A tryptophan lies on one of the helices that form this site on the bacterial ribonuclease VapC, among hydrophobic side chains, scattered charges and adjoining loops.

The target's sequence: MKAIVDTAVWSLALRRGAPEKHQSVVSELGRLIADSQVVMLGPIRQELLSGMRDKKQFERLRTHLRAFPDLPLEAADYEMAADFFNICRAKGVQGSNTDFLICAAAVRRKLMVYTTDQDFTSYRRYTGVNLHG

The starting design, a helical minibinder of 63 residues: MTKKEKKLEKLRKRFRLKRAFLKSMMDNYDFGNNKEMKKDFEYLIERNEKVKKRKEKEILEED

All structures and binding effects here are computed, not measured, and may be mistaken. Each variant changes the template, meaning the best binder so far.

Ala20Leu: keep or toss? Either, since predicted binding is unaffected, and the template stays. On the binder's first helix, leucine only grazes target His64, just as alanine does.

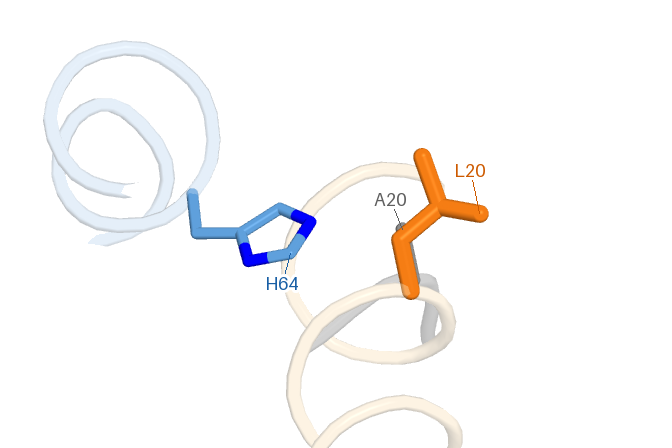
Ala20Leu beside target His64, with the old side chain gray, the new one orange and target residues blue. Only one of the repeated predictions is pictured each time, with dashes for its possible hydrogen bonds; the text goes by what most predictions agree on, which may be fewer bonds.

Would dropping Ala20Pro mean missing a better binder? No, predicted binding declines. Alanine offers little contact to lose, yet the variant cannot be placed reliably, perhaps because proline disrupts the first helix.

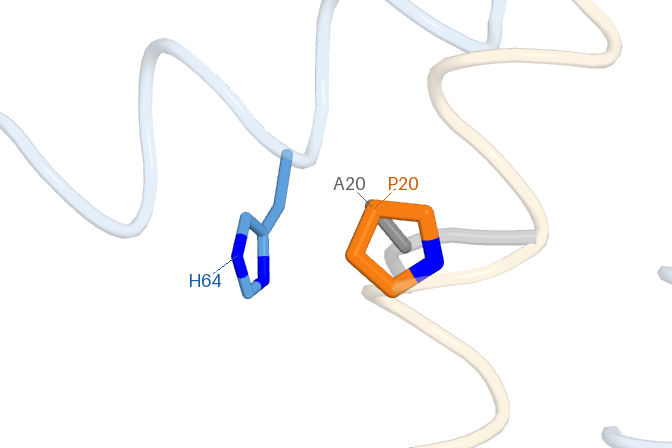
Ala20Pro beside target His64.

After Phe21Asn+Tyr29Ile, how well does the design bind? Probably far less well, by prediction. On the first helix, Phe21 nestles among target Trp10, Ile33, His64 and Phe68, while Tyr29 meets target Ala18, Gln23 and Val26. No dependable complex emerges. Small, polar asparagine seems ill suited to that largely hydrophobic cluster, though either change could be responsible.

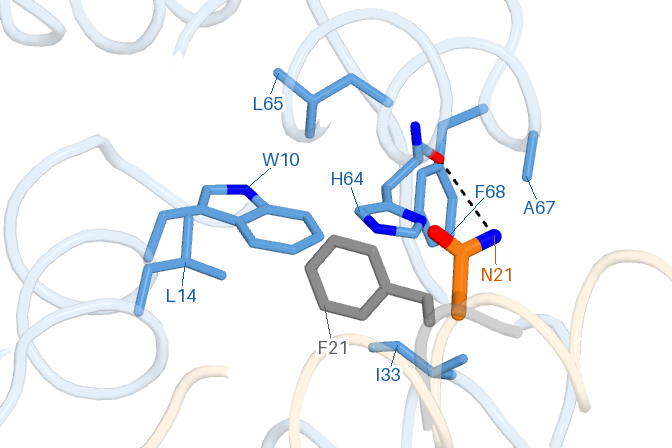
Phe21Asn among target Trp10, Ile33, His64 and Phe68.

Is Arg14Trp+Arg47Tyr a poorer binder than the template? Yes, it is predicted to be. Binder Arg14 rests on target Pro69, and Arg47, on the second helix, forms a salt bridge with target Asp35. Tyrosine cannot supply that charge, but the variant's uncertain placement leaves the cause open.

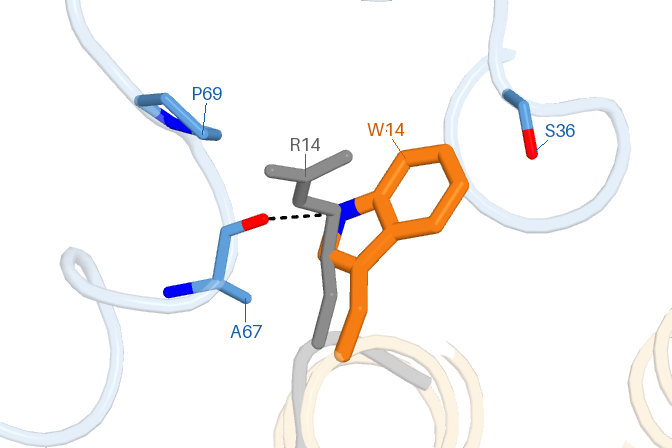
Arg14Trp near target Ser36, Ala67 and Pro69.

How does Leu17Arg+Arg47Phe look for binding? Poor; modelled binding deteriorates. Arg17 keeps leucine's contacts with target Arg66 and Ala67 but brings two positive charges together. Phe47 lies against target Ala34 and Asp35 without the salt bridge. Either electrostatic cost could explain the decline.

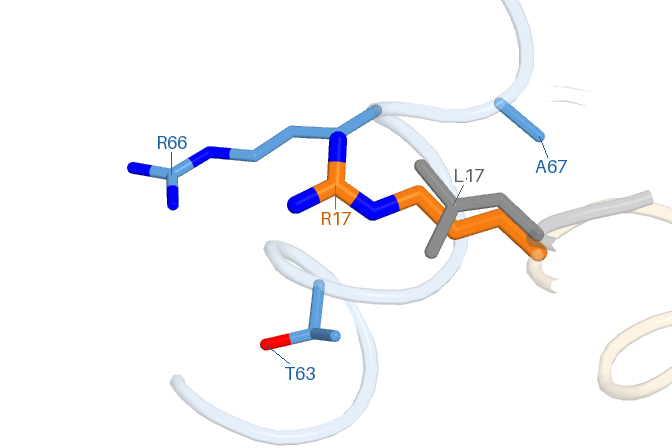
Leu17Arg near target Thr63, Arg66 and Ala67.

Is binding lost with Lys18Thr+Leu44Thr? Yes, it is expected to decline. Binder Lys18 touches target Ile33, Ala67 and Phe68 and hydrogen-bonds to Ser36, while binder Leu44 covers target Gly30, Arg31 and Ala34. The new contacts are uncertain, but short, branched threonine may reach less far and support both helices less well.

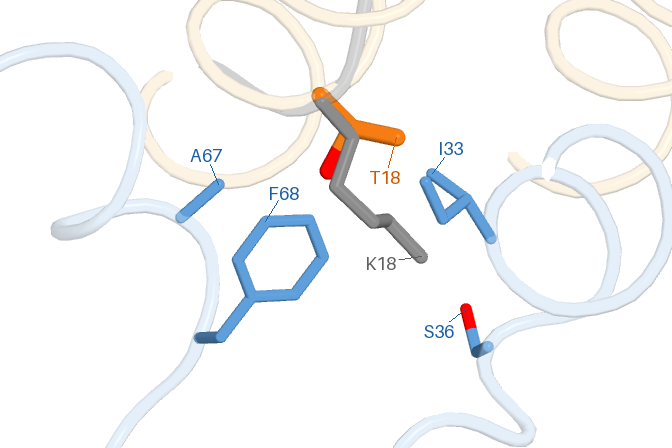
Lys18Thr near target Ile33, Ser36, Ala67 and Phe68.

Lys18Tyr+Met37Tyr: keep or toss? Keep; predicted binding improves greatly, and this becomes the template. Tyr18 retains lysine's contacts and hydrogen bond and adds packing against target Ser36. On the second helix, Tyr37 meets target Gln23 and Val26 as methionine does. Elsewhere, binder Asn48 gains a hydrogen bond to the backbone of target Ala34, and binder Val51 reaches target Asp35. The overall fit may be closer, but neither change can be credited alone.

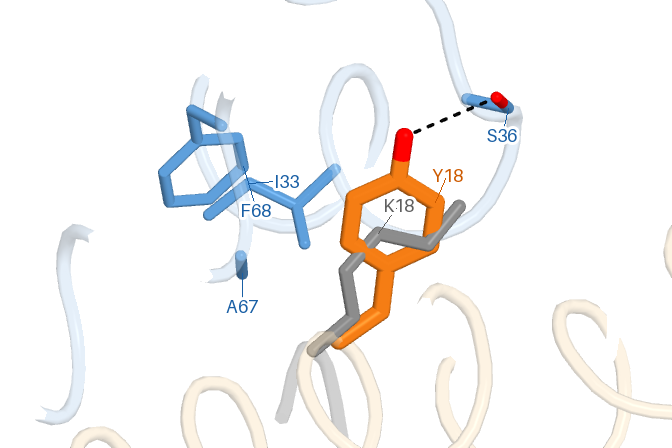
Lys18Tyr near target Ile33, Ser36, Ala67 and Phe68.

Would leaving out Phe31Tyr+Asn34Tyr mean missing a better binder? No, computed binding declines. Binder Phe31 lies against target Pro19, Glu20 and Gln23, whereas Tyr31 touches target Ala18 and Glu20 and hydrogen-bonds to Gln23. In the binder's loop, Tyr34 loses asparagine's faint contact with target Gln23. Binder Phe41 also slips off target Ser27 and Gly30, though no single loss clearly explains the result.

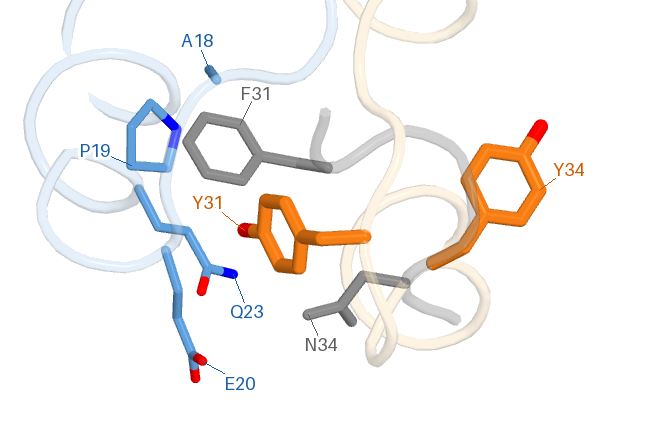
Phe31Tyr+Asn34Tyr near target Ala18, Pro19, Glu20 and Gln23, with the old binder laid onto the new pose.

After Asn28Met+Asp30Lys+Phe31Glu, how well does the design bind? About as well as before, by prediction, so the template stays. Late in the first helix, Met28 reaches target Leu14 where asparagine has no steady partner, while Lys30 loses aspartate's contact with target Gly17. Glu31 trades the ring's packing for a salt bridge with target Arg16. Gains and losses may cancel.

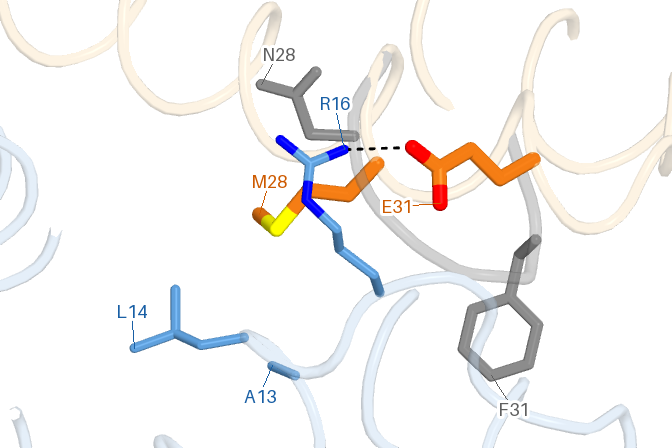
Asn28Met+Phe31Glu near target Ala13, Leu14 and Arg16, with the old binder laid onto the new pose.

Is Tyr18Gln+Asn34Gln+Arg47Ala a poorer binder than the template? No, it is predicted to be equivalent, and is not carried forward. Gln18 gives up target Ala67 and Phe68 but keeps Ile33 and the hydrogen bond to Ser36. Binder Gln34 finds no steady partner, and Ala47 loses the salt bridge to target Asp35, suggesting that bridge is dispensable here.

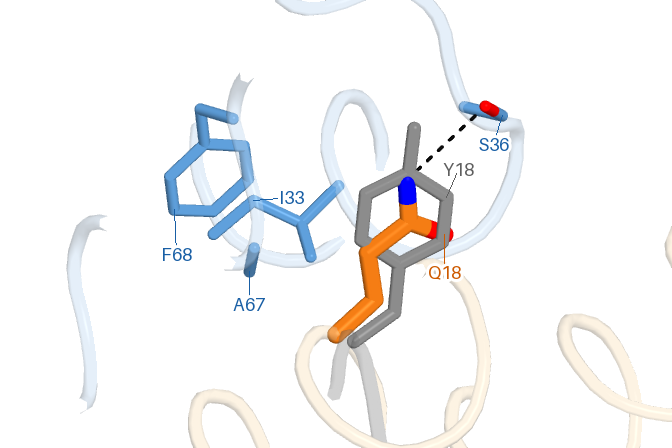
Tyr18Gln near target Ile33, Ser36, Ala67 and Phe68.

How does Arg14Met+Leu22Glu+Phe41Ser look for binding? Very poor; predicted binding falls sharply. In the template, Arg14 touches target Pro69, Leu22 covers target Gly30, Ile33 and Ala34, and Phe41 covers target Val26, Ser27 and Gly30. The variant has no reliable placement, plausibly because a charge and a small polar group replace hydrophobic cover for that helix.

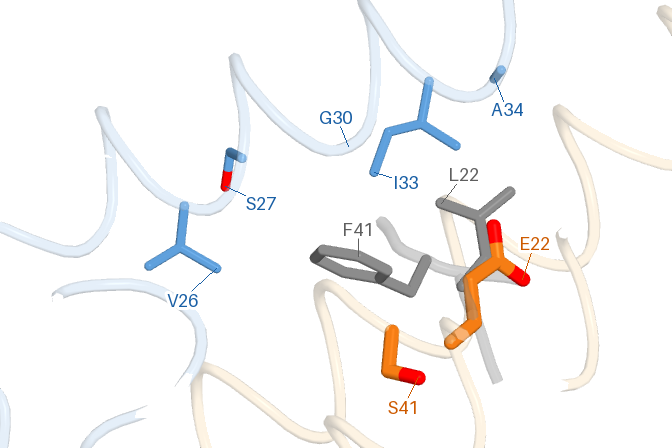
Leu22Glu+Phe41Ser near target Val26, Ser27, Gly30, Ile33 and Ala34.

Is binding lost with Phe15Tyr+Tyr18Asp? Yes, the predicted loss is large. Binder Phe15 and Tyr18 both lean on target Ser36, and the new contacts are unresolved. Aspartate may be too short to reach target Ile33 and Ser36, although the hydroxyl added at position 15 could also matter.

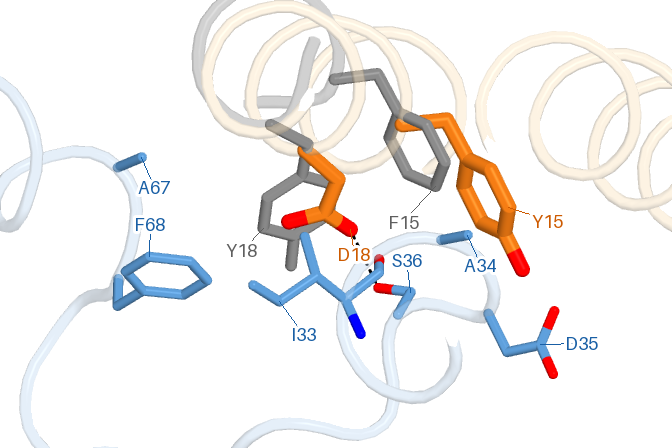
Phe15Tyr+Tyr18Asp near target Ile33, Ser36, Ala67 and Phe68.

Tyr18Glu+Asn28Met+Gly32Glu: keep or toss? Keep; modelled binding improves, making this the template. Glu18 lets go of target Ala67 and Phe68 but holds Ile33 and the hydrogen bond to Ser36. Met28 gains target Leu14, while Glu32, like the glycine it replaces, has no steady partner. Binder Arg14 adds a hydrogen bond to the backbone of target Val38. The three contributions cannot be separated.

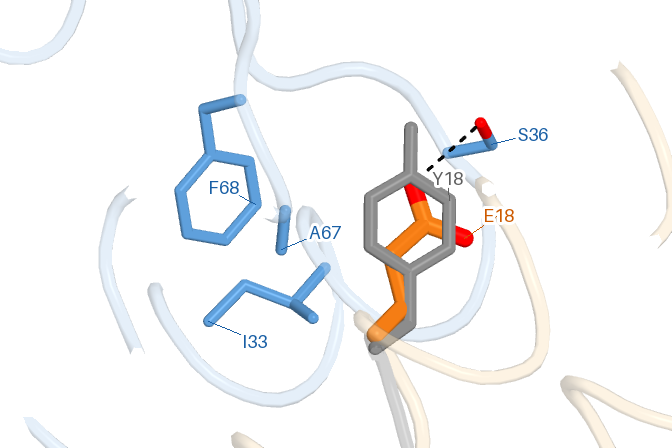
Tyr18Glu near target Ile33, Ser36, Ala67 and Phe68.

Would skipping Leu44Trp+Asn48Ile mean missing a better binder? No, expected binding drops steeply. On the second helix, Leu44 fits against target Gly30, Arg31 and Ala34, and Asn48 hydrogen-bonds to that alanine's backbone. No trustworthy arrangement emerges. Tryptophan may be too bulky, and isoleucine's side chain cannot make the bond.

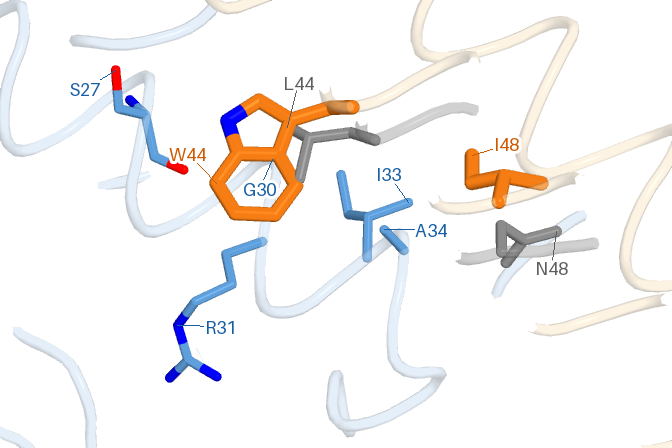
Leu44Trp+Asn48Ile near target Gly30, Arg31 and Ala34.

After Leu44Phe, how well does the design bind? Much as before, by prediction, and the template stays. Phenylalanine keeps leucine's contacts and adds target Ser27, so a modest ring appears to fit without benefit.

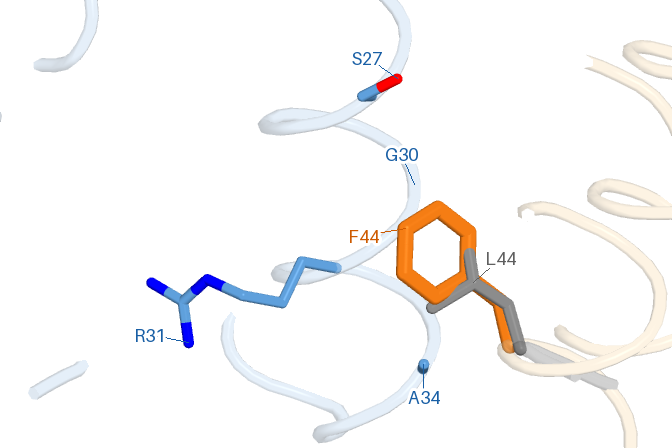
Leu44Phe near target Ser27, Gly30, Arg31 and Ala34.

Is Arg14Glu+Phe41Ser a poorer binder than the template? Yes, it is predicted to be far poorer. Glu14 still touches target Pro69 but loses the hydrogen bond to target Val38, and Ser41 loses phenylalanine's hold on target Val26. Both variants containing Phe41Ser fare very badly, but both also change Arg14, so the cause remains ambiguous.

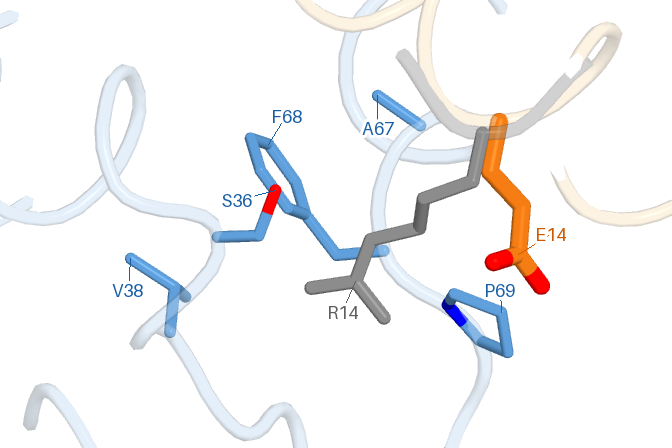
Arg14Glu near target Ser36, Val38 and Pro69.

How does Met28Gln look for binding? Unremarkable, with predicted binding and the template unchanged. Methionine rests on target Leu14, whereas glutamine only brushes target Leu14, Arg15 and Arg16. That packing apparently contributes little.

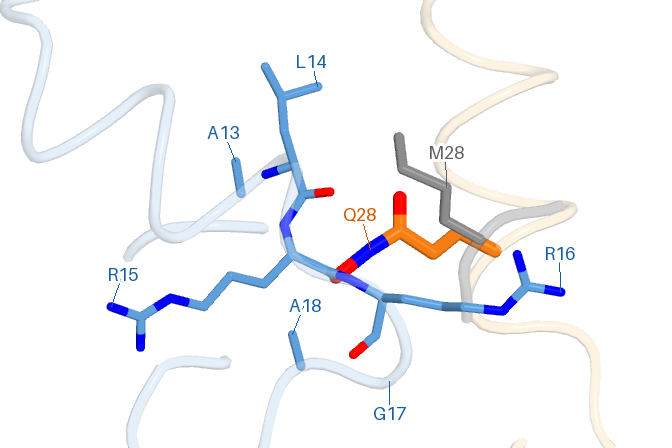
Met28Gln near target Leu14, Arg15 and Arg16.

Is binding lost with Phe15Ile+Ala20Val+Phe21Arg? Yes, computed binding falls greatly. In the template, Phe15 leans on target Ser36, Ala20 grazes target His64, and Phe21 sits among target Trp10, Leu14, Ile33, His64 and Phe68. The variant settles into no dependable position. A charge in that largely hydrophobic cluster is a likely cause, though the two branched replacements could also weaken the first helix.

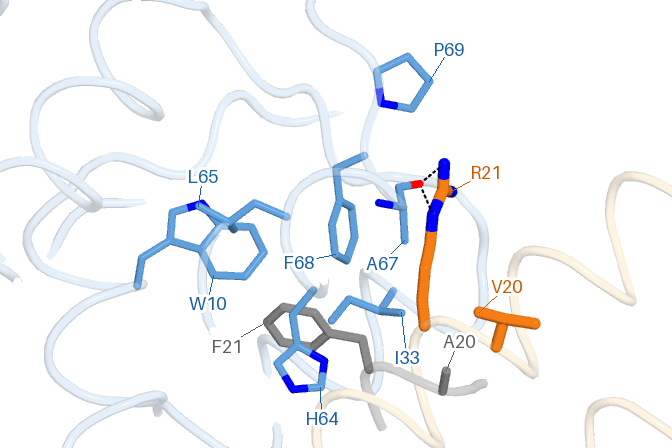
Ala20Val+Phe21Arg near target Trp10, Ile33, His64 and Phe68.

Tyr37Met: keep or toss? Keep; predicted binding improves, and this becomes the template. The restored methionine touches target Gln23 and Val26 just as tyrosine does. Elsewhere in the binder, Met25 reaches target Ala13, Glu32 hydrogen-bonds to the backbone of target Gly17, and Asp40 hydrogen-bonds to target Ser27. The slimmer, flexible side chain may let its neighbours settle closer.

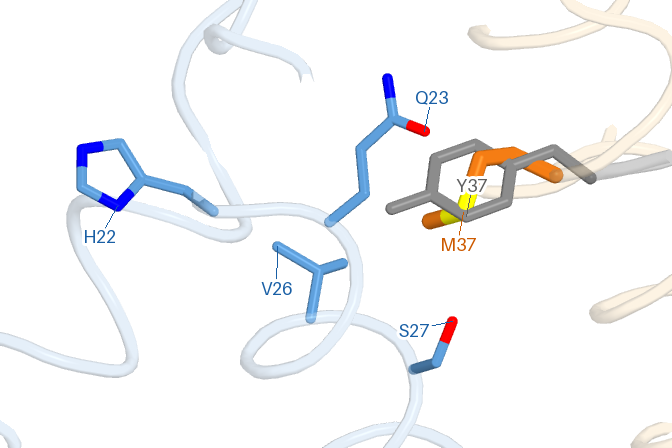
Tyr37Met near target Gln23, Val26 and Ser27.

The best design overall differs from the start by Lys18Glu+Asn28Met+Gly32Glu and is predicted to bind far better.

Its sequence: MTKKEKKLEKLRKRFRLERAFLKSMMDMYDFENNKEMKKDFEYLIERNEKVKKRKEKEILEED

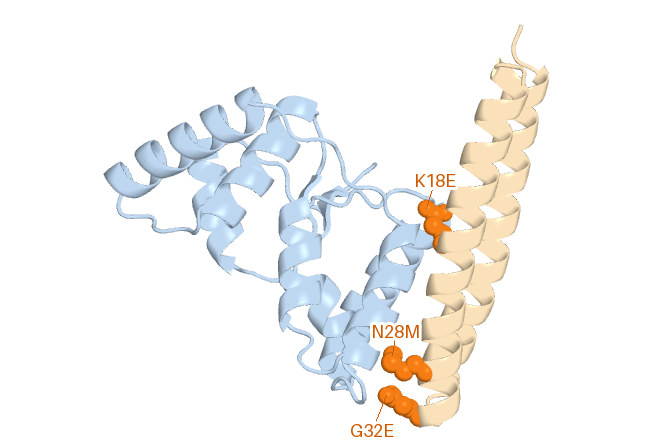
The whole final complex, with the target pale blue, the binder pale orange and the side chains that differ from the start as orange spheres.

The predictions favor two intact binder helices presenting a hydrophobic face. Phe21 fills the cluster around target Trp10, Ile33 and Phe68, while binder Leu22, Phe41 and Leu44 cover the target helix from Val26 to Ala34. Phenylalanine serves about as well as leucine at position 44, and methionine does better than tyrosine at 37.

Around that core, the favored designs keep binder Arg14 near target Val38 and Pro69, and binder Asn48 bonded to the backbone of target Ala34. Position 18 appears to need a side chain long enough to touch target Ile33 and hydrogen-bond to Ser36, as glutamate, glutamine and tyrosine do. In the final model, binder Glu32 and Arg47 pair with target Arg16 and Asp35, though the latter bridge seems optional.

The predictions argue against proline at binder position 20. Less certainly, because these changes come in combinations, they also disfavor polar or charged side chains at 21, 22 and 41, short ones at 18, tryptophan at 44, replacing Arg14, and a positive charge at 17 facing target Arg66.